# A nanobody against a DUF192 domain-containing protein

The surface this nanobody covers belongs to a DUF192 domain-containing protein from Candidatus Parvarchaeota. It combines aromatic and aliphatic side chains from a helix and nearby loops with a more polar region of strands and loops, where charged groups and backbone atoms lie exposed.

Target sequence: MKERCDFYKNRKIIAKEVKYCRSFSSKVLGLMFTSSPGQGAFLPDVKDIHMNFVRFELRVIWLDKNFKVVHQTIARKWRLYNGPEEAQHVLELPVDKRYNIKVGDKLEIKIYGNKK

Starting nanobody sequence: QVQLQESGGGLVQAGGSLRLSCTTSGFTFSIVAVSWFRQAPGEEREFVGAIHTASGSTYYADSVKGRFTISRDNAKNTFYLQMNSLKTEDTAVYYCAALVSYYGDRGRLRFPNYWGQGTQVTVSS

Co-folded model of the target and the binder:
Amino acid sequence: MKERCDFYKNRKIIAKEVKYCRSFSSKVLGLMFTSSPGQGAFLPDVKDIHMNFVRFELRVIWLDKNFKVVHQTIARKWRLYNGPEEAQHVLELPVDKRYNIKVGDKLEIKIYGNKK
Amino acid sequence: QVQLQESGGGLVQAGGSLRLSCTTSGFTFSIVAVSWFRQAPGEEREFVGAIHTASGSTYYADSVKGRFTISRDNAKNTFYLQMNSLKTEDTAVYYCAALVSYYGDRGRLRFPNYWGQGTQVTVSS
Repeated sequence: MKERCDFYKNRKIIAKEVKYCRSFSSKVLGLMFTSSPGQGAFLPDVKDIHMNFVRFELRVIWLDKNFKVVHQTIARKWRLYNGPEEAQHVLELPVDKRYNIKVGDKLEIKIYGNKK
Repeated sequence: QVQLQESGGGLVQAGGSLRLSCTTSGFTFSIVAVSWFRQAPGEEREFVGAIHTASGSTYYADSVKGRFTISRDNAKNTFYLQMNSLKTEDTAVYYCAALVSYYGDRGRLRFPNYWGQGTQVTVSS
């Protein structure tokens, strides 16, 4: 998959070139088996996440159906994290960068790149 | 009725070996991964190792790497933990867990983890 997405808050870019995980298999895999989180991954239509075979911590942000941030945490390796009942999507970001994202923020997404 | 059942635990002398089994039944969805955890008295449950079912890739905690091996037998719906060169600090209740994926309501992907009841391993000096 070569699709990417950017996220905006108040028309300012806040996360760029995030992996867009459209397929079932890409949602299950996420960032498993990779040596680095890169720019992160966006998992549409995912409520819960797993950290099996993920080699690093991730900042995990849950979005509702309207792309409002409803919860976030730092996910540790080999653990499971269930999103709140209203969560519809998951955004996974590297922990070594600062992102100005707070619960209650409304994000906008732009998806681009080549579908296969 | 999803079930996991561990077996093969027991008493063994240090330096010895045991093979634990985790038999799965009732799964209607593919298992993404099977993991082994252990819990010694007065301690938190700790990760031992895991196998990714589709690829066969395995990963082990540093404390057991080189001594423990995870494998599977698809014909028997069974996963194994081969424990060699056992040490007294390996004494614990060992649990297997199966990570499954399925689509729930509103088309949201979920990852439930199912646990067995545990099997006791006691390593004497």

Numbering runs sequentially along each chain and follows no antibody scheme. At the start, the binder's CDR1 touches target V28, and CDR2 lies against target M32, F33, F53 and W78. CDR3 reaches target F24, the stretch from D45 to N52, and the loop around E85.

The structures here are modeled, so every effect on binding is a prediction rather than a measurement. Each mutant is made from, and compared with, the best design so far, called the baseline.

## 1. A33S and S55N

The predicted effect of A33S with S55N is favorable. Binder A33 in CDR1 only grazes target N52 and F53, whereas serine forms a hydrogen bond to N52. Binder position 55 in CDR2 brushes target F33 with either side chain. The new hydrogen bond, gained with little added bulk, is a plausible cause, although the pairing leaves the credit unassigned. Both mutations enter the baseline.

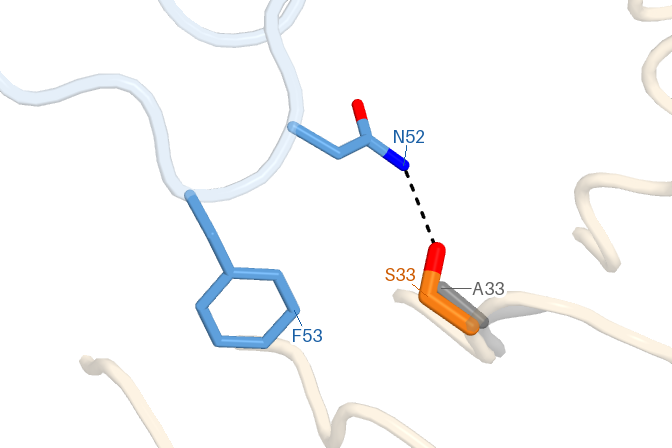
A33S beside target N52 and F53, with the old side chain in gray, the new one in orange and target residues in blue. The close-ups each come from a single predicted structure, whose polar contacts are dashed; the text goes by what most predictions agree on, which may be fewer bonds.

## 2. A50V and Y59T

The A50V/Y59T mutant is expected to bind far less avidly than the baseline. Both CDR2 positions rest against target F53 and W78 before and after. In CDR3, binder F111 gains a backbone hydrogen bond to target D48 but leaves I49, and binder R110 stops packing against target D48. Valine may crowd the aromatic pair, or threonine may cover it less well than a tyrosine ring. Neither mutation is kept.

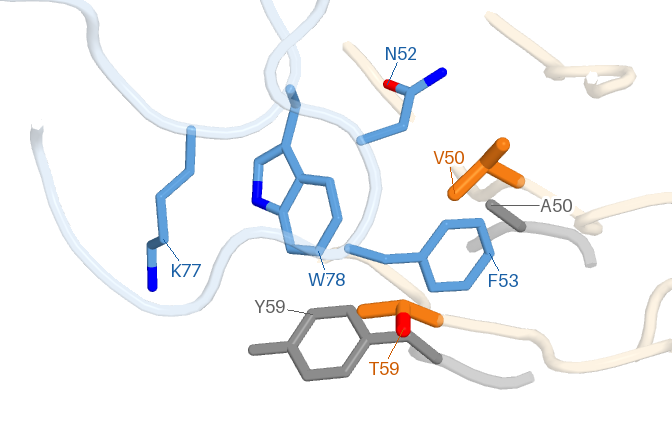
A50V and Y59T with target N52, F53, K77 and W78.

## 3. V32F and N113I

The computed effect of V32F with N113I on binding is negative. Phenylalanine in CDR1 keeps valine's contact with target V28 and also reaches H50, while binder position 113 in CDR3 stays against target L80. With no contact lost, the cause is unclear, but added hydrophobic bulk evidently does not guarantee a better fit. The baseline stands.

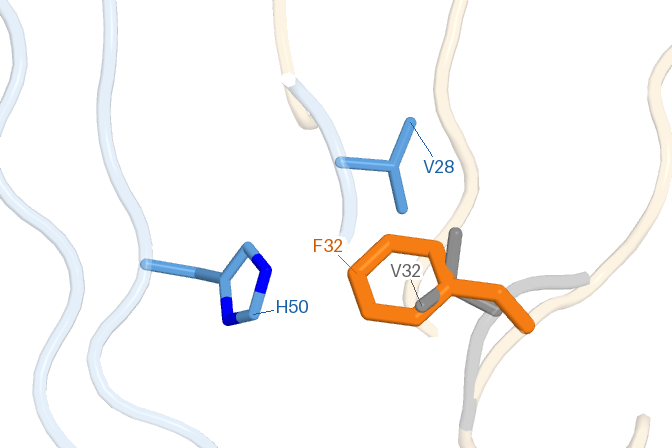
V32F with target V28 and H50.

## 4. R106N

For R106N, the predicted effect on binding is neutral. Binder R106 in CDR3 forms a salt bridge with target E85 and a hydrogen bond to its backbone. Asparagine gives up both and retains the backbone hydrogen bond to target Q88. The charge may be dispensable because binder R108 also pairs with target E85. The baseline keeps arginine.

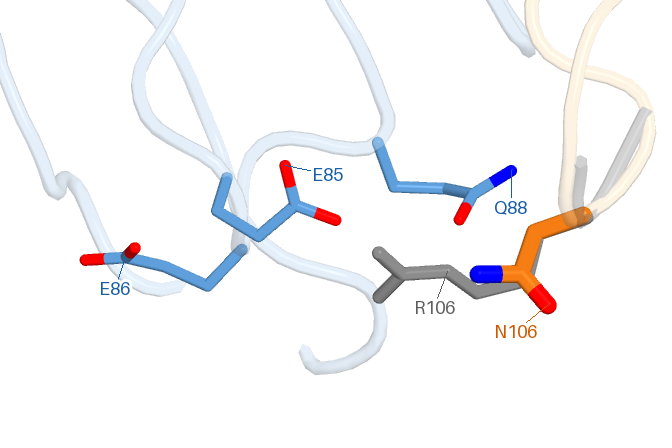
R106N with target E85, E86 and Q88.

## 5. S33Y

The S33Y mutant is predicted to bind much more weakly than the baseline. Tyrosine trades serine's hydrogen bond to target N52 for packing against M32 and F53. Meanwhile, binder V32 loses target V28, and binder H52 loses target M32 and F33. The ring appears too large for this site, displacing its neighbors as well as removing a polar interaction. Serine stays.

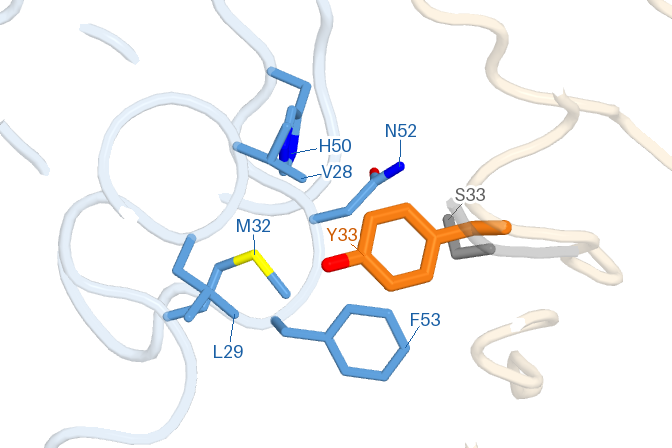
S33Y among target V28, L29, M32, H50, N52 and F53.

## 6. H52S

The modeled effect of H52S on binding is positive. Binder H52 in CDR2 lies against target M32, F33 and F53. Serine keeps the phenylalanine contacts but not the methionine, and binder Y59 loses contact with target F53. Since packing is lost rather than gained, the benefit may come from relieving crowding or from no longer burying a polar ring among hydrophobic groups. H52S joins the baseline.

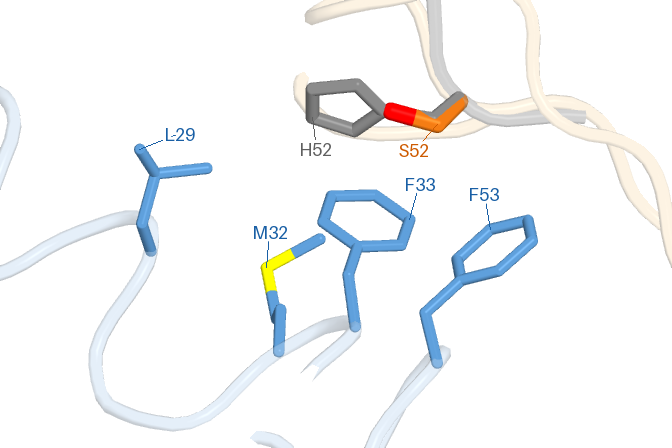
H52S with target L29, M32, F33 and F53.

## 7. L109V

The prediction for L109V is neutral. Binder L109 in CDR3 nestles against target F24, K27 and V46, while its backbone hydrogen-bonds to that of target D45, K47 and D48. Valine loses the K27 contact and the D48 bond but preserves the rest, which suggests that a smaller hydrophobic side chain can suffice. Leucine is retained.

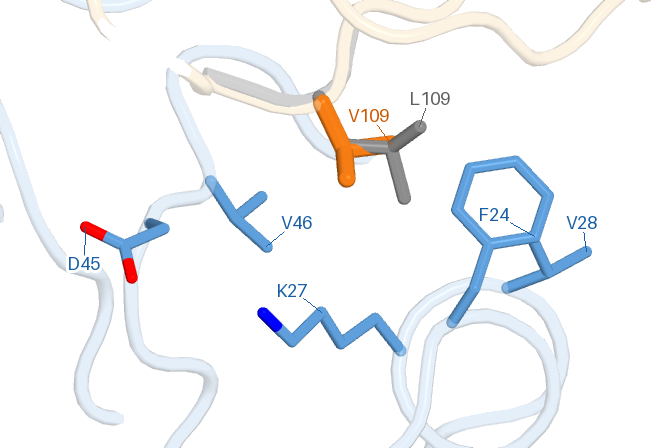
L109V with target F24, K27, V28, D45 and V46.

## 8. A54I and N113T

The A54I/N113T mutant is expected to bind more avidly than the baseline. Binder A54 in CDR2 scarcely reaches target L29, whereas isoleucine settles against both L29 and M32. Binder position 113 moves the other way, keeping only a glancing contact with target L80. Better coverage of the hydrophobic patch is the likely explanation, though neither mutation is tested alone. Both are carried forward.

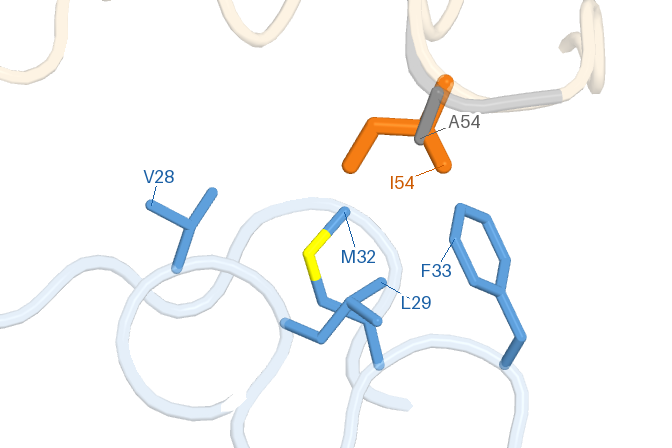
A54I with target V28, L29, M32 and F33.

## 9. I31L and S101W

The predicted effect of I31L with S101W is strongly negative. Binder position 31 in CDR1 has no lasting contact with the target in either form, and position 101 in CDR3 touches target F24 in both. Binder L109, however, loses its contact with target F24 and its backbone bond to D48. Tryptophan might compete for that ring, or leucine might alter the shape of CDR1, and the contacts do not settle which. The pair is dropped.

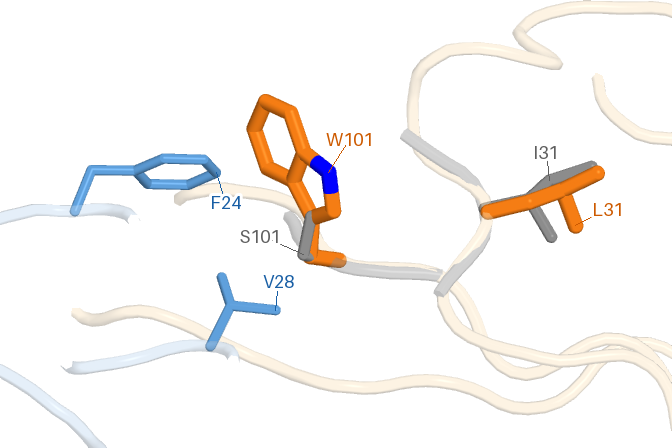
S101W and I31L with target F24 and V28.

## 10. S101W and Y103R

When S101W is paired with Y103R, the computed call is neutral. Tryptophan now touches target V28 as well as F24, and arginine takes over tyrosine's contact with F24. Binder V32 gains target M32, and binder L109 gains target V28, with no net benefit predicted. Tryptophan can therefore be accommodated at binder position 101, and its size alone cannot explain the previous result. The baseline is unchanged.

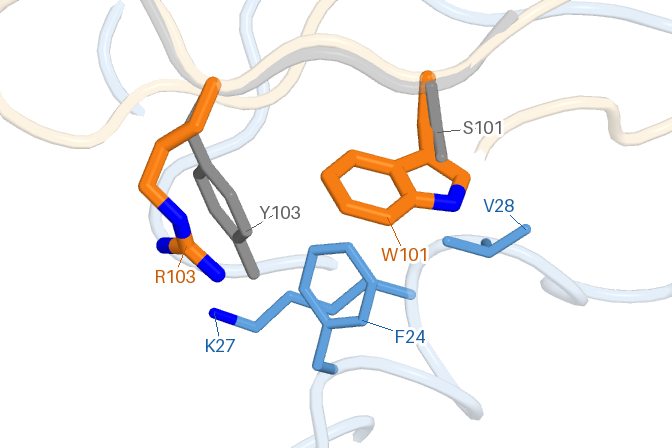
S101W and Y103R with target F24, K27 and V28.

## 11. V32D and L109I

The V32D/L109I mutant is predicted to bind far less tightly than the baseline. Aspartate all but loses valine's contact with target V28. Isoleucine keeps leucine's packing partners but not the backbone bond to target D48. Binder I54 also parts from target M32, and binder S101 from target F24. Because valine is tolerated at binder position 109, suspicion falls mainly on the aspartate, whose charge would be costly to place against a nonpolar helix face. Neither mutation is adopted.

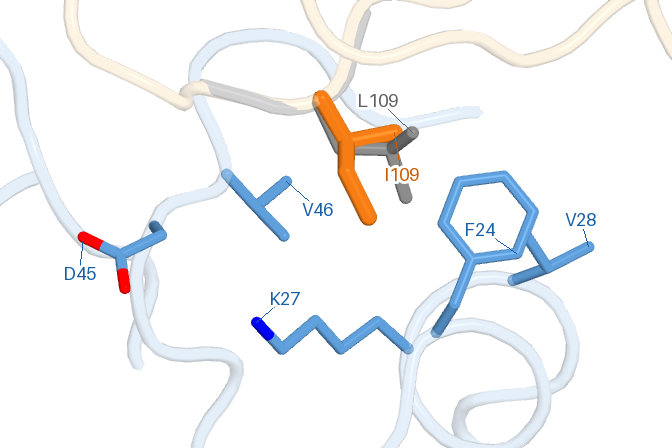
L109I with target F24, K27, V28, D45 and V46.

## 12. S52I and S57M

The modeled effect of S52I with S57M is strongly negative. Isoleucine adds target M32 to its contacts, and binder position 57 switches from target F53 to F33. Binder Y59 regains target F53, but binder S33 loses its hydrogen bond to target N52. Binder A50 and I54 also lose target W78 and M32, respectively. The larger side chains seem to disturb how CDR2 and neighboring CDR1 sit. Both serines remain.

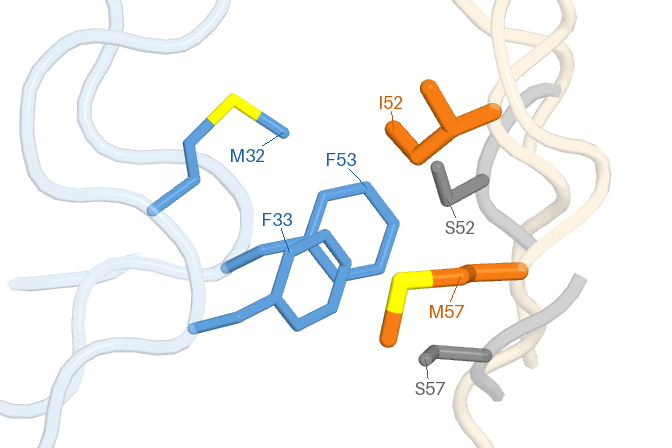
S52I and S57M with target M32, F33 and F53.

## 13. N55F and L109Y

The prediction for N55F with L109Y is highly unfavorable. Binder N55 rests on target F33, whereas phenylalanine lies against S25 and L29. Binder I54 shifts from target L29 and M32 to F24 and V28, binder S57 loses target F53, and binder framework residue F37 gains target W78. Tyrosine preserves leucine's packing but loses the backbone bond to target D48. The pattern suggests a displaced CDR2, to which either ring could contribute. The baseline stands.

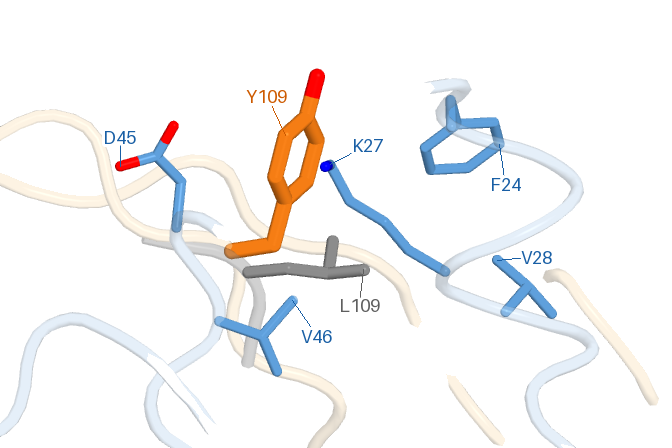
L109Y with target F24, K27, V28, D45 and V46.

## 14. N55S and D105P

The N55S/D105P mutant is expected to bind less avidly than the baseline. Serine keeps asparagine's contact with target F33. Proline makes no stable contact and removes the CDR3 aspartate's negative charge from beside target E85, which looks helpful, yet binder R106 loses its salt bridge to that glutamate. R106N loses the same bridge without penalty, so a change in loop shape or the shorter side chain at binder position 55 may matter more. Neither mutation is kept.

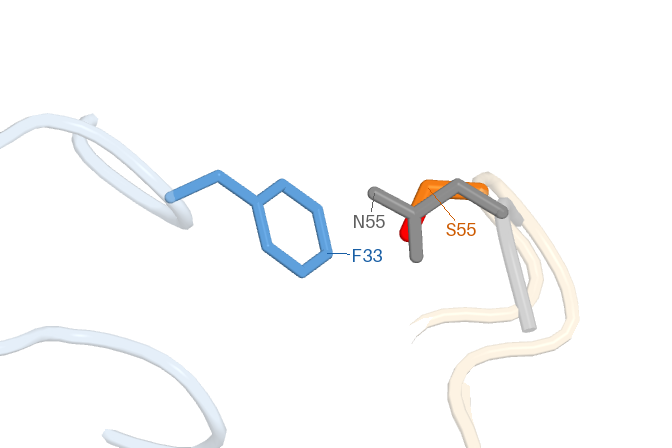
N55S with target F33.

## 15. S52F and R106Y

The computed effect of S52F with R106Y is strongly negative. Phenylalanine adds target L29 and M32 to serine's contacts, while binder I54 loses those same partners and binder N55 loses target F33. Tyrosine gives up arginine's bonds to target E85 and keeps the backbone bond to Q88, as asparagine does in the neutral R106N. Crowding at binder position 52 is thus the likelier cause. The pair is discarded.

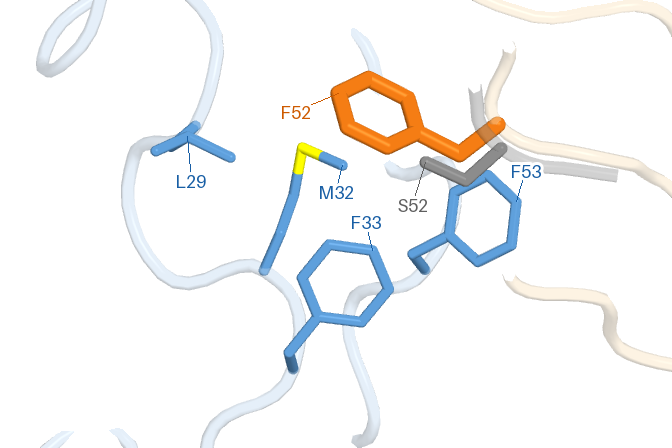
S52F with target L29, M32, F33 and F53.

## 16. I54V and L109T

For I54V with L109T, the predicted effect is unfavorable. Valine stays on target L29 but exchanges M32 for F33. Threonine keeps leucine's backbone hydrogen bonds and its contacts with target F24 and V46, losing K27. The cost may lie in valine's shorter reach, in setting a hydroxyl among nonpolar groups, or in both. The baseline keeps isoleucine and leucine.

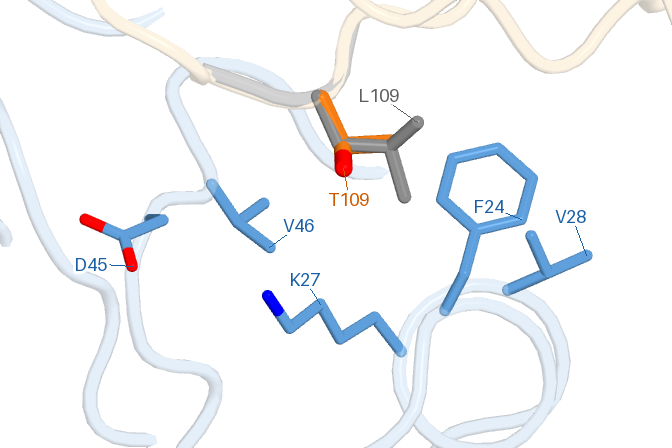
L109T with target F24, K27, V28, D45 and V46.

## 17. S57M and L109E

The S57M/L109E mutant is predicted to bind far more weakly than the baseline. Methionine again trades target F53 for F33. Glutamate remains against target F24 and V46 but loses K27 and the backbone bond to D48. Binder S101 also leaves target F24, and binder R106 loses its backbone bond to target Q88. A carboxylate probably suits this hydrophobic site poorly, although methionine may share the blame. Neither mutation is carried forward.

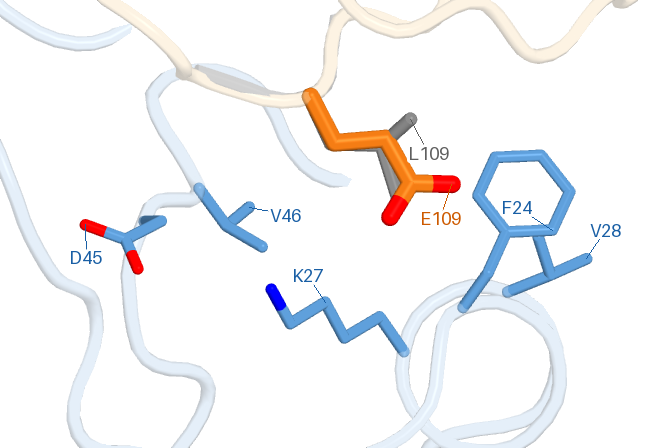
L109E with target F24, K27, V28, D45 and V46.

## The resulting design

The best design overall is mutant 8, which carries A33S, H52S, A54I, S55N and N113T. It is predicted to bind far better than the starting nanobody, and its interface is modeled with confidence.

Final sequence: QVQLQESGGGLVQAGGSLRLSCTTSGFTFSIVSVSWFRQAPGEEREFVGAISTINGSTYYADSVKGRFTISRDNAKNTFYLQMNSLKTEDTAVYYCAALVSYYGDRGRLRFPTYWGQGTQVTVSS

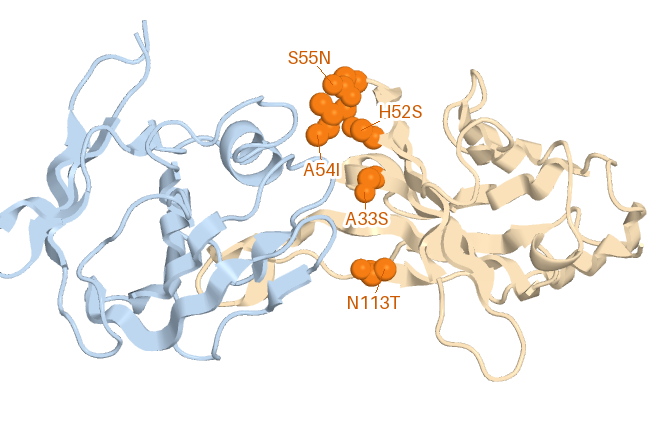
The whole final complex, with the target in pale blue, the binder in pale orange and the side chains that differ from the start as orange spheres.

## What the target wants from a binder

Around target L29, M32, F33, N52 and F53, the predictions favor small side chains where the fit is close and hydrophobic reach where there is room. That means serine at binder position 52, a serine at 33 that hydrogen-bonds to target N52 and, on the evidence of paired mutations, isoleucine at binder position 54. The best design also keeps binder V32 on target V28, binder N55 and S57 on target F33 and F53, and binder F47, A50 and Y59 around target W78.

In CDR3, the predictions favor a moderately sized hydrophobic residue at binder position 109, leucine or valine, set against target F24 and V46 with its backbone bonded to the target's. Binder L99 and F111 supply further packing, and binder R108 and R110 supply salt bridges, though none of these is varied. The charge at binder position 106 appears optional.

The predictions disfavor tyrosine at binder position 33. They also disfavor mutants with added bulk at binder positions 32, 50, 52, 55 or 57, or with acidic residues at 32 or 109, although each of these is seen only alongside another mutation. On this surface, a larger side chain that gains contacts by displacing its neighbors tends to lower the predicted affinity.